# Nanobody design against a Streptomyces RidA family protein

The target is a RidA family protein from Streptomyces. Its binding site is mostly helical, with small and hydrophobic side chains flanked by arginines on one side and acidic residues on the other. The binder is a 114-residue nanobody, numbered sequentially rather than by an antibody scheme. All structures and binding effects described here are computed predictions, not measurements.

Target sequence: MPLDAHGKLVGEGDAVRQARQVVANLEEQLRAVGSGLAHVVATDVYVVSTDPAALSAVWDVVESSGLSTGPHSSTLLGVACLGYTGQLVEITATAVVPEPS

Starting nanobody: QVQLVESGGGLVQAGGSLRLSCAASGSTVSSVLMGWYRQAPGKQRELVAAISRQGGIYYADSVKGRFTLSRDNAKNTVYLQMNSLKPEDTAVYYCNVYTAEDYWGQGTQVTVSS

Predicted structure:
Amino acid sequence: MPLDAHGKLVGEGDAVRQARQVVANLEEQLRAVGSGLAHVVATDVYVVSTDPAALSAVWDVVESSGLSTGPHSSTLLGVACLGYTGQLVEITATAVVPEPS
Amino acid sequence: QVQLVESGGGLVQAGGSLRLSCAASGSTVSSVLMGWYRQAPGKQRELVAAISRQGGIYYADSVKGRFTLSRDNAKNTVYLQMNSLKPEDTAVYYCNVYTAEDYWGQGTQVTVSS
């Protein structure tokens, strides 16, 4: 979800800013369970658009983030809508929780 | 480090045109996500147009069909051609490079008189 710490939508009308916020939120959520972006093994990226250029811009955000670290499977789709009013981007991730050393 | 220098702003009558330039150093414009944002007084900075590494160009709905983003790799420069300008296009225009960190230019003022 591209929401800030107060639950407000970040970057209304701006898929690039929403993508940046979703990546930041994913990192925080992963850290809370003892994981991190480097431990992600699968990523699903959803963009509200029929324009491949919008998808490409969002993908550049993902590739310049910690989500690009290491090999994993990725899916990038344009979709008709997402569940939150004004939401243009969603990213879900599957990650391994590393053993304590 | 990445440095961005905007130019080409100014005062123009409604219906007129301007071309903004963003010269980059410290990064290759074809290897990063680049964009133009604008900020009117009292408003949040908003995306105007972005160009991906693959060359796909995304426009905000409010400027689609009037503005054209282009990239000149030989000059390491990105341009925003603004046509059919309206008073609501009045803002400071910022060039942006997205990497692991955001880099912004100093901004260039565009003022569209009625």

In the starting model, the binder's CDR1 rests L33 against target V16, A57 and D60. CDR2 runs along the target helix from A53 to E63, while CDR3 meets target R17, R20 and V61. Framework residues Y37, L47 and W104 add contacts around target D14 and R17.

Each round edits the working design, the best one so far, and is compared with it.

## CDR1 and the neighbouring loops

Round 1 combines Q54K and Y58N in CDR2 with T99D in CDR3, and the modelled interface deteriorates. Binder Y58 lies against target A53 and A54, whereas Q54 and T99 only graze target S56 and S64. The variant has no reliable placement on the target. Losing the ring is a plausible cause, but the two new charges could also contribute.

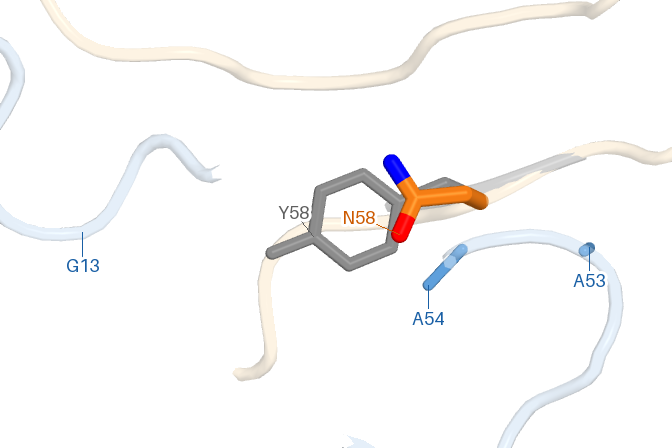
Y58N beside target G13, A53 and A54, with the old side chain in gray, the new one in orange and target residues in blue. In every panel, a dashed line is a polar contact in that particular model; some don't hold up in repeat predictions, and the text doesn't count them.

Round 2 makes S31K in CDR1, which is predicted to be tolerated, with no real gain or loss. Neither serine nor lysine keeps a steady contact with the target, so the added charge probably has nothing to act on. The working design keeps S31.

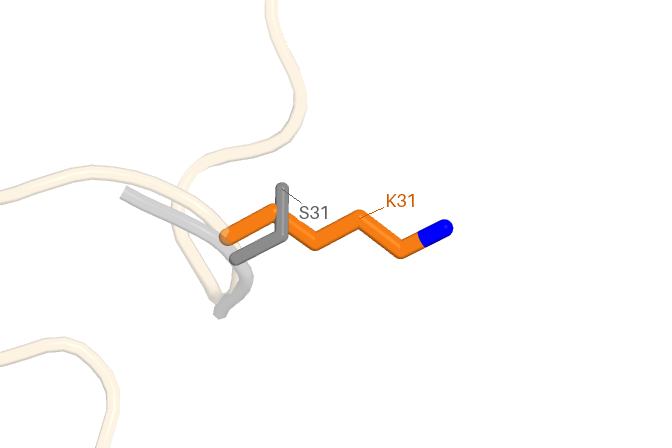
S31K, with no target residue close enough to be drawn.

In round 3, L33G is predicted to be severely damaging. This CDR1 leucine packs against target V16, A57 and D60, and with glycine the binding arrangement becomes uncertain. Removing the side chain probably leaves a gap over a largely hydrophobic patch.

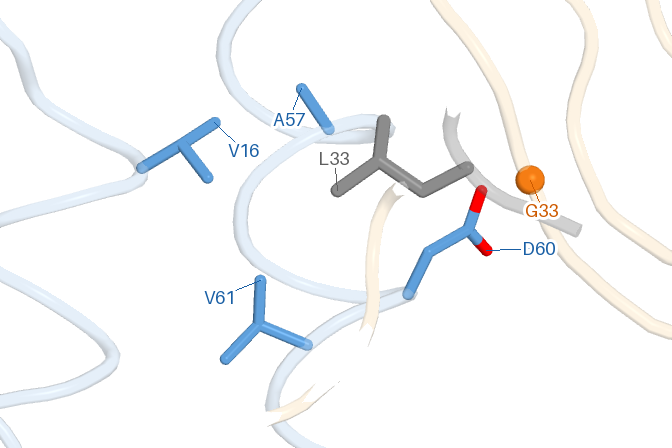
L33G with target V16, A57, D60 and V61.

## The charged flanks and the helix between them

Round 4 places N96R at the base of CDR3, and the modelled interface deteriorates sharply. The asparagine makes only glancing contact with target R17 and R20, and the arginine variant finds no convincing fit. A long, positive side chain here may crowd and repel those two arginines.

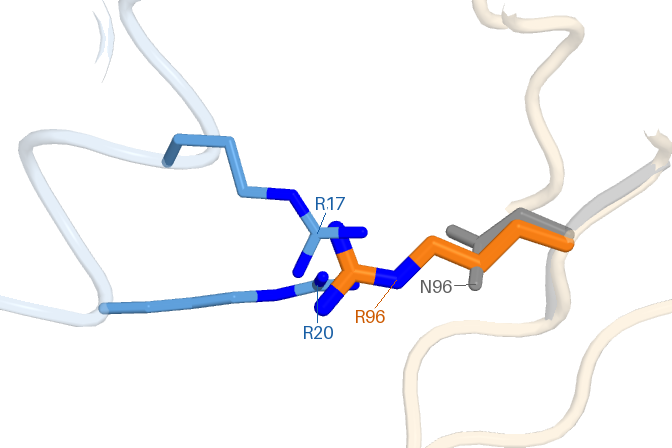
N96R laid onto the working design's pose, beside target R17 and R20.

Round 5 pairs S52L with T99Q, a combination predicted to be highly damaging. Binder S52 in CDR2 sits against target S56 and hydrogen-bonds to it, while T99 is peripheral. Leucine has no hydroxyl and needs more room, which may explain why the variant cannot be placed with confidence, though T99Q is not excluded.

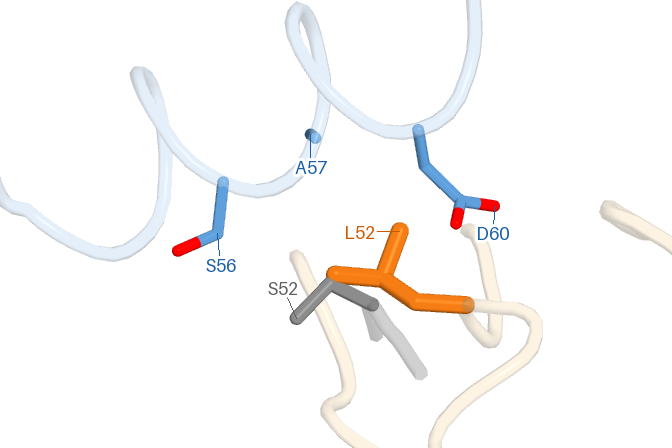
S52L with target S56, A57 and D60.

With L33P, R53G and Y58E in round 6, the modelled interface deteriorates greatly. Besides replacing the packing side chains at 33 and 58, these edits remove binder R53, which forms salt bridges with target D60 and E63 and a backbone hydrogen bond to D60. No dependable complex emerges, and the loss cannot be divided among the edits.

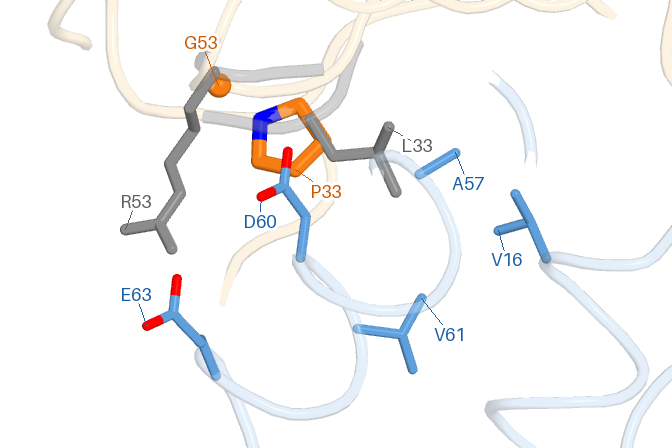
L33P and R53G laid onto the working design's pose, with target V16, A57, D60, V61 and E63.

Round 7 tries R53H with D102W, and the pair is predicted to be very damaging. Binder D102 in CDR3 forms salt bridges with target R17 and R20, mirroring R53 on the acidic flank. Histidine is mostly neutral and tryptophan is uncharged, so the variant's uncertain placement may reflect losing charge pairing on both sides.

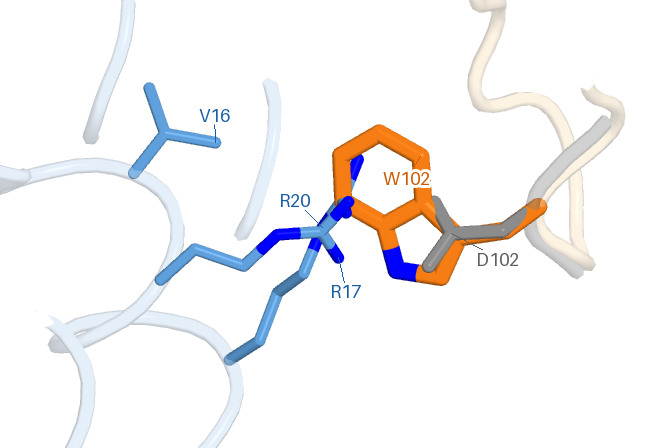
D102W laid onto the working design's pose, near target V16, R17 and R20.

Round 8 makes Y58D alone, and the modelled interface deteriorates. Tyrosine offers a broad surface to the methyl groups of target A53 and A54, while the aspartate variant has no well-defined binding mode. A short, charged side chain appears to be a poor cover for this nonpolar spot.

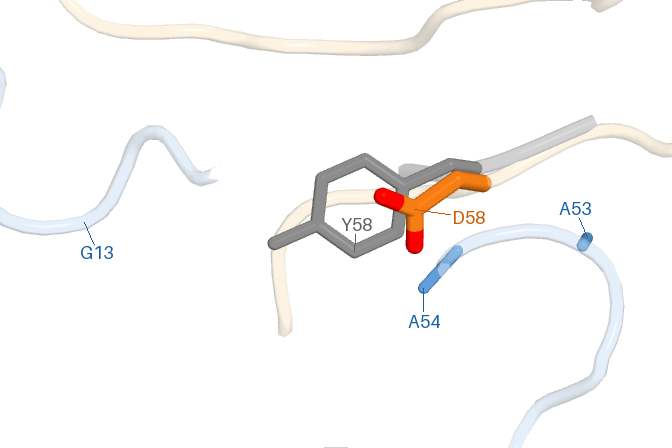
Y58D with target G13, A53 and A54.

In round 9, I57L and D102L together are predicted to be strongly damaging. Binder I57 in CDR2 only brushes target D51 and A53, and leucine is a conservative replacement. The variant cannot be positioned reliably, and losing the salt bridges from D102 to target R17 and R20 is the likelier cause.

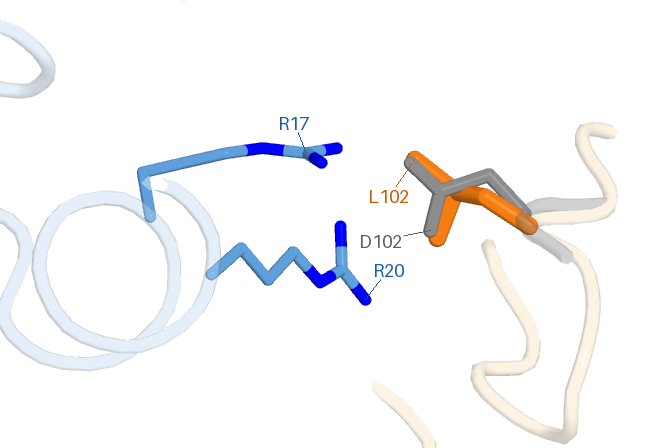
D102L laid onto the working design's pose, beside target R17 and R20.

## Where CDR1 and CDR3 meet the target

Round 10 brings together L33Y, Y98D and T99Y, and the modelled interface deteriorates badly. Binder Y98 packs against target R20 and V61, next to the patch covered by L33. The edits replace that ring with a charge and add bulk at 33 and 99. Crowding is possible, but without a trustworthy model of the complex the cause stays open.

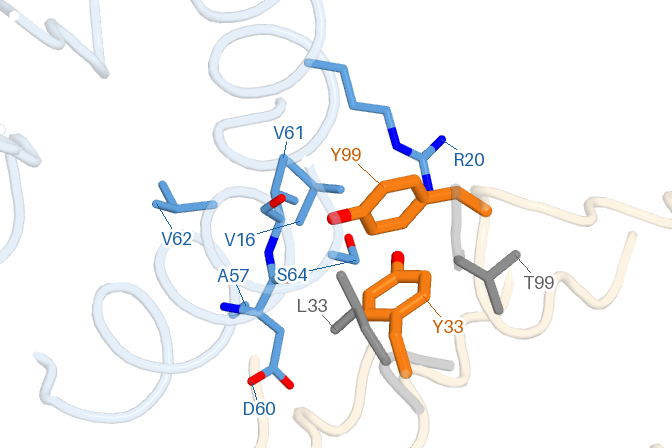
T99Y and L33Y laid onto the working design's pose, with target V16, R20, A57, D60, V61, V62 and S64.

V32A and D102S, in round 11, are predicted to be heavily damaging. Binder V32 has no lasting target contact, although it could support the shape of CDR1. Serine at 102 is polar but cannot form salt bridges with target R17 and R20. The binding mode is again unresolved, consistent with a need for negative charge there.

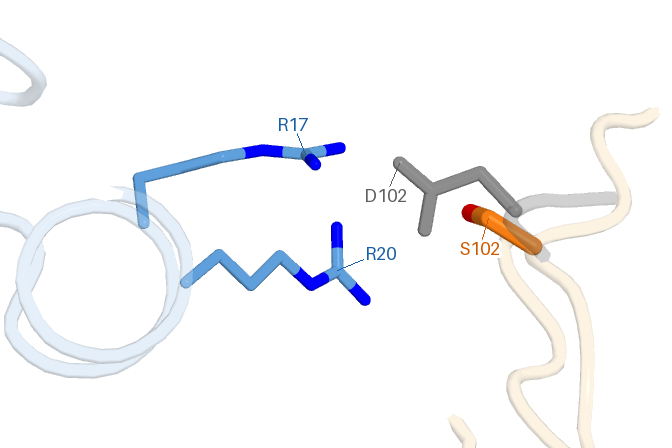
D102S laid onto the working design's pose, beside target R17 and R20.

Round 12 joins L33S to S52P, and the modelled interface deteriorates steeply. Serine offers target V16 and A57 much less hydrophobic surface than leucine, while proline removes the hydroxyl facing target S56 and constrains the CDR2 backbone. Either could account for the lack of a credible fit.

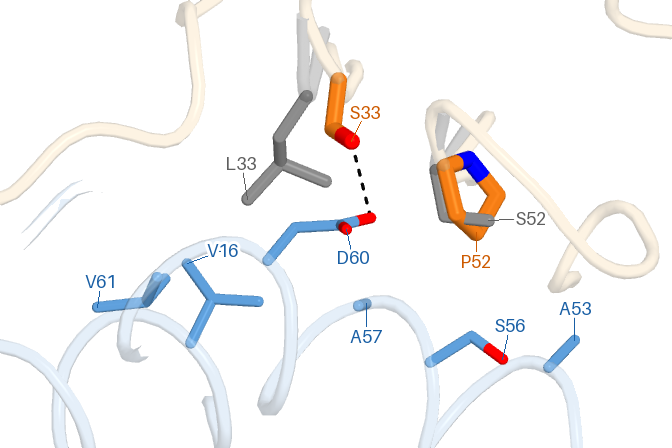
S52P and L33S with target V16, A53, S56, A57, D60 and V61.

## CDR2 along the target helix

Round 13 combines R53Y with Y98Q and is predicted to be severely damaging. Tyrosine cannot reproduce the salt bridges to target D60 and E63, and glutamine replaces the ring lying on target R20 and V61. The variant's placement is unreliable, so the lost charge is only a candidate explanation. The working design is still the starting nanobody.

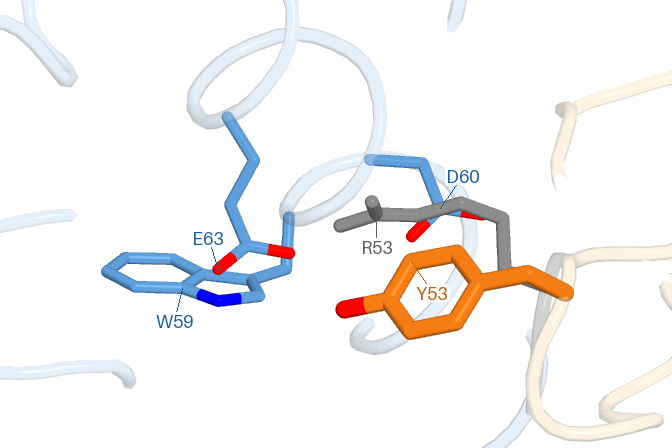
R53Y laid onto the working design's pose, with target W59, D60 and E63.

Round 14 makes R53K and G56L, and the modelled interface improves greatly. Lysine keeps the salt bridge to target E63, along with the packing and backbone hydrogen bond to D60, but gives up the D60 salt bridge. Binder G56 hardly reaches target A53, whereas leucine packs against target P52, A53 and S56. This added coverage is a plausible source of the gain, although the edits are not tested separately. Both enter the working design.

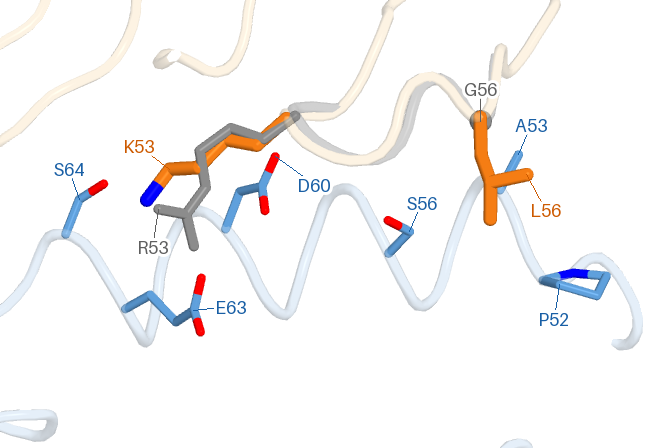
R53K and G56L with target P52, A53, S56, D60, E63 and S64.

## CDR3 at the arginines and the edge of CDR2

In round 15, the set Q54A, A100K and D102E is predicted to be advantageous. Binder position 54 only skims target S56 before and after, as position 100 does target R20 and S64. Glutamate at 102 keeps the salt bridge to target R17 but loses the aspartate's bridge and packing with R20. These contacts do not explain the gain. All three edits are carried forward.

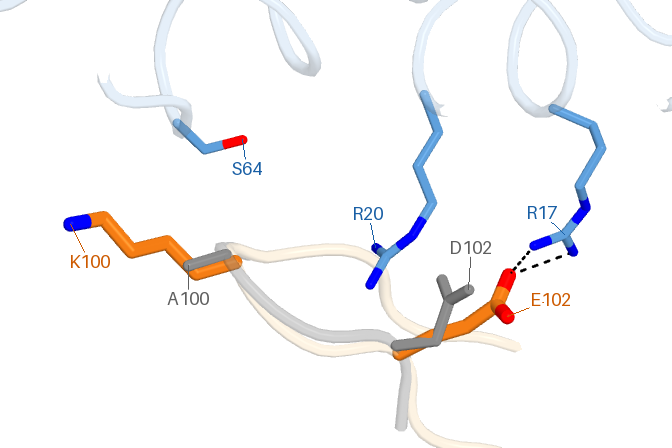
D102E and A100K with target R17, R20 and S64.

Round 16 makes Y98S alone, and the modelled interface improves. In the working design, the tyrosine hydrogen-bonds to target R20 and packs against R20 and V61; serine keeps only a hydrogen bond to R20. Elsewhere, binder E102 gains a salt bridge and packing with R20, and binder L47 reaches target V16, while binder Y37 loses its packing on target D14. The smaller side chain may let R20 settle against CDR3. The working design adopts S98.

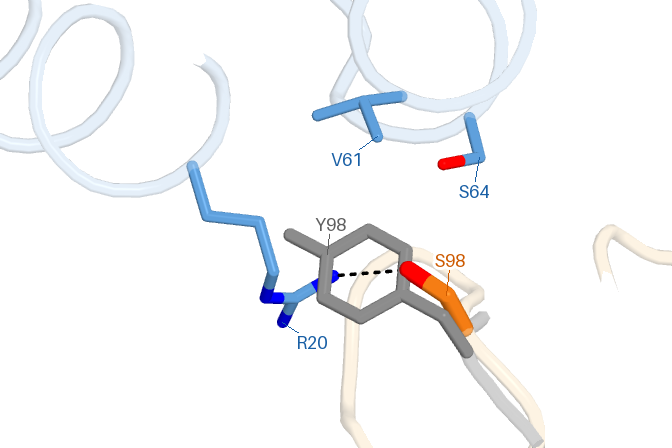
Y98S with target R20, V61 and S64.

With Y58N, S98Y and E102D in round 17, the modelled interface deteriorates substantially. Binder N58 still touches target A53 and A54, Y98 trades the hydrogen bond to target R20 for packing on R20 and V61, and D102 bridges both arginines. Binder Y37 regains target D14, but L47 loses target V16 and T99 loses a backbone hydrogen bond to R20. Undoing Y98S and shrinking the side chain at 58 probably both contribute. None of these edits is kept.

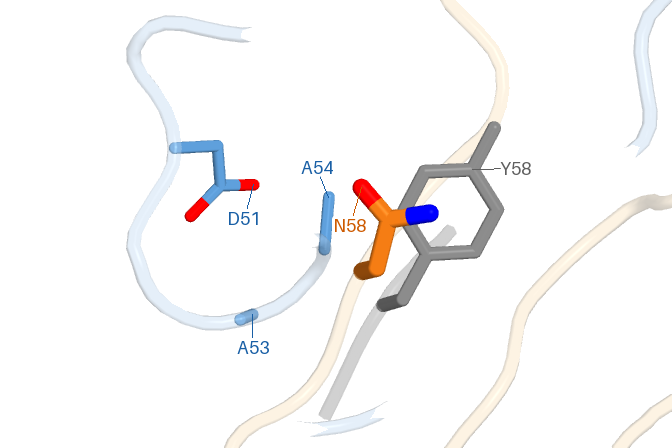
Y58N with target D51, A53 and A54.

Round 18 tries L56P, which is predicted to be tolerated, leaving the design about level. Proline still packs against target A53 and S56 but no longer against P52, suggesting that this last contact is dispensable. The working design retains leucine.

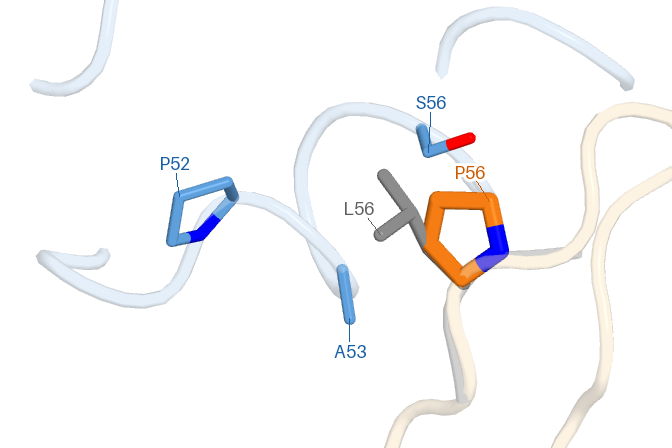
L56P with target P52, A53 and S56.

## What the target wants from a binder

The best design overall is the one from round 16, carrying R53K, Q54A, G56L, Y98S, A100K and D102E. Its interface is modelled with confidence and is predicted to be far better than the starting one.

Final nanobody: QVQLVESGGGLVQAGGSLRLSCAASGSTVSSVLMGWYRQAPGKQRELVAAISKAGLIYYADSVKGRFTLSRDNAKNTVYLQMNSLKPEDTAVYYCNVSTKEEYWGQGTQVTVSS

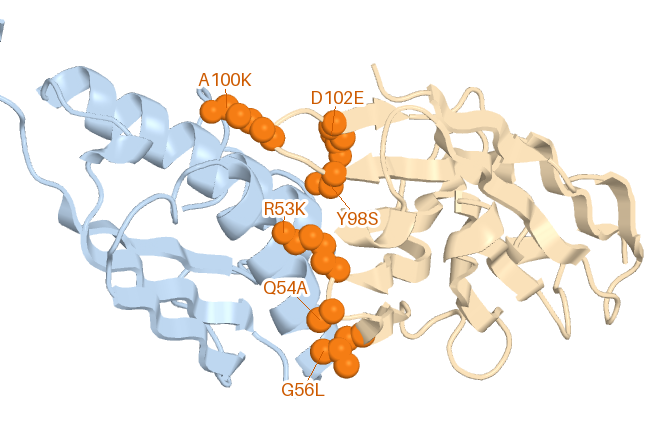
The whole final complex, with the target in pale blue, the binder in pale orange and side chains that differ from the start as orange spheres.

In the middle of the site, the predictions favor leucine at binder 33, over target V16 and A57, and tyrosine at 58, over target A53 and A54. Single edits support both. Leucine or proline suits binder 56, against the same target helix. Serine at binder 52 supplies a hydrogen bond to target S56, though its replacements are tested only in combinations.

On the flanks, the predictions favor complementary charges: lysine or arginine at binder 53 facing target D60 and E63, and glutamate or aspartate at 102 facing target R17 and R20. This evidence also comes from combined edits. Serine is preferred to tyrosine at binder 98, and in the final model target R20 hydrogen-bonds to it and to the backbone of binder T99 and K100. The framework completes the interface, with Y37 hydrogen-bonding to target R17 and L47 packing on target D14 and V16.

The predictions argue against stripping the side chain from binder 33, putting an acid at 58, placing arginine at 96 beside the target's own arginines, or removing the charge at 53 or 102.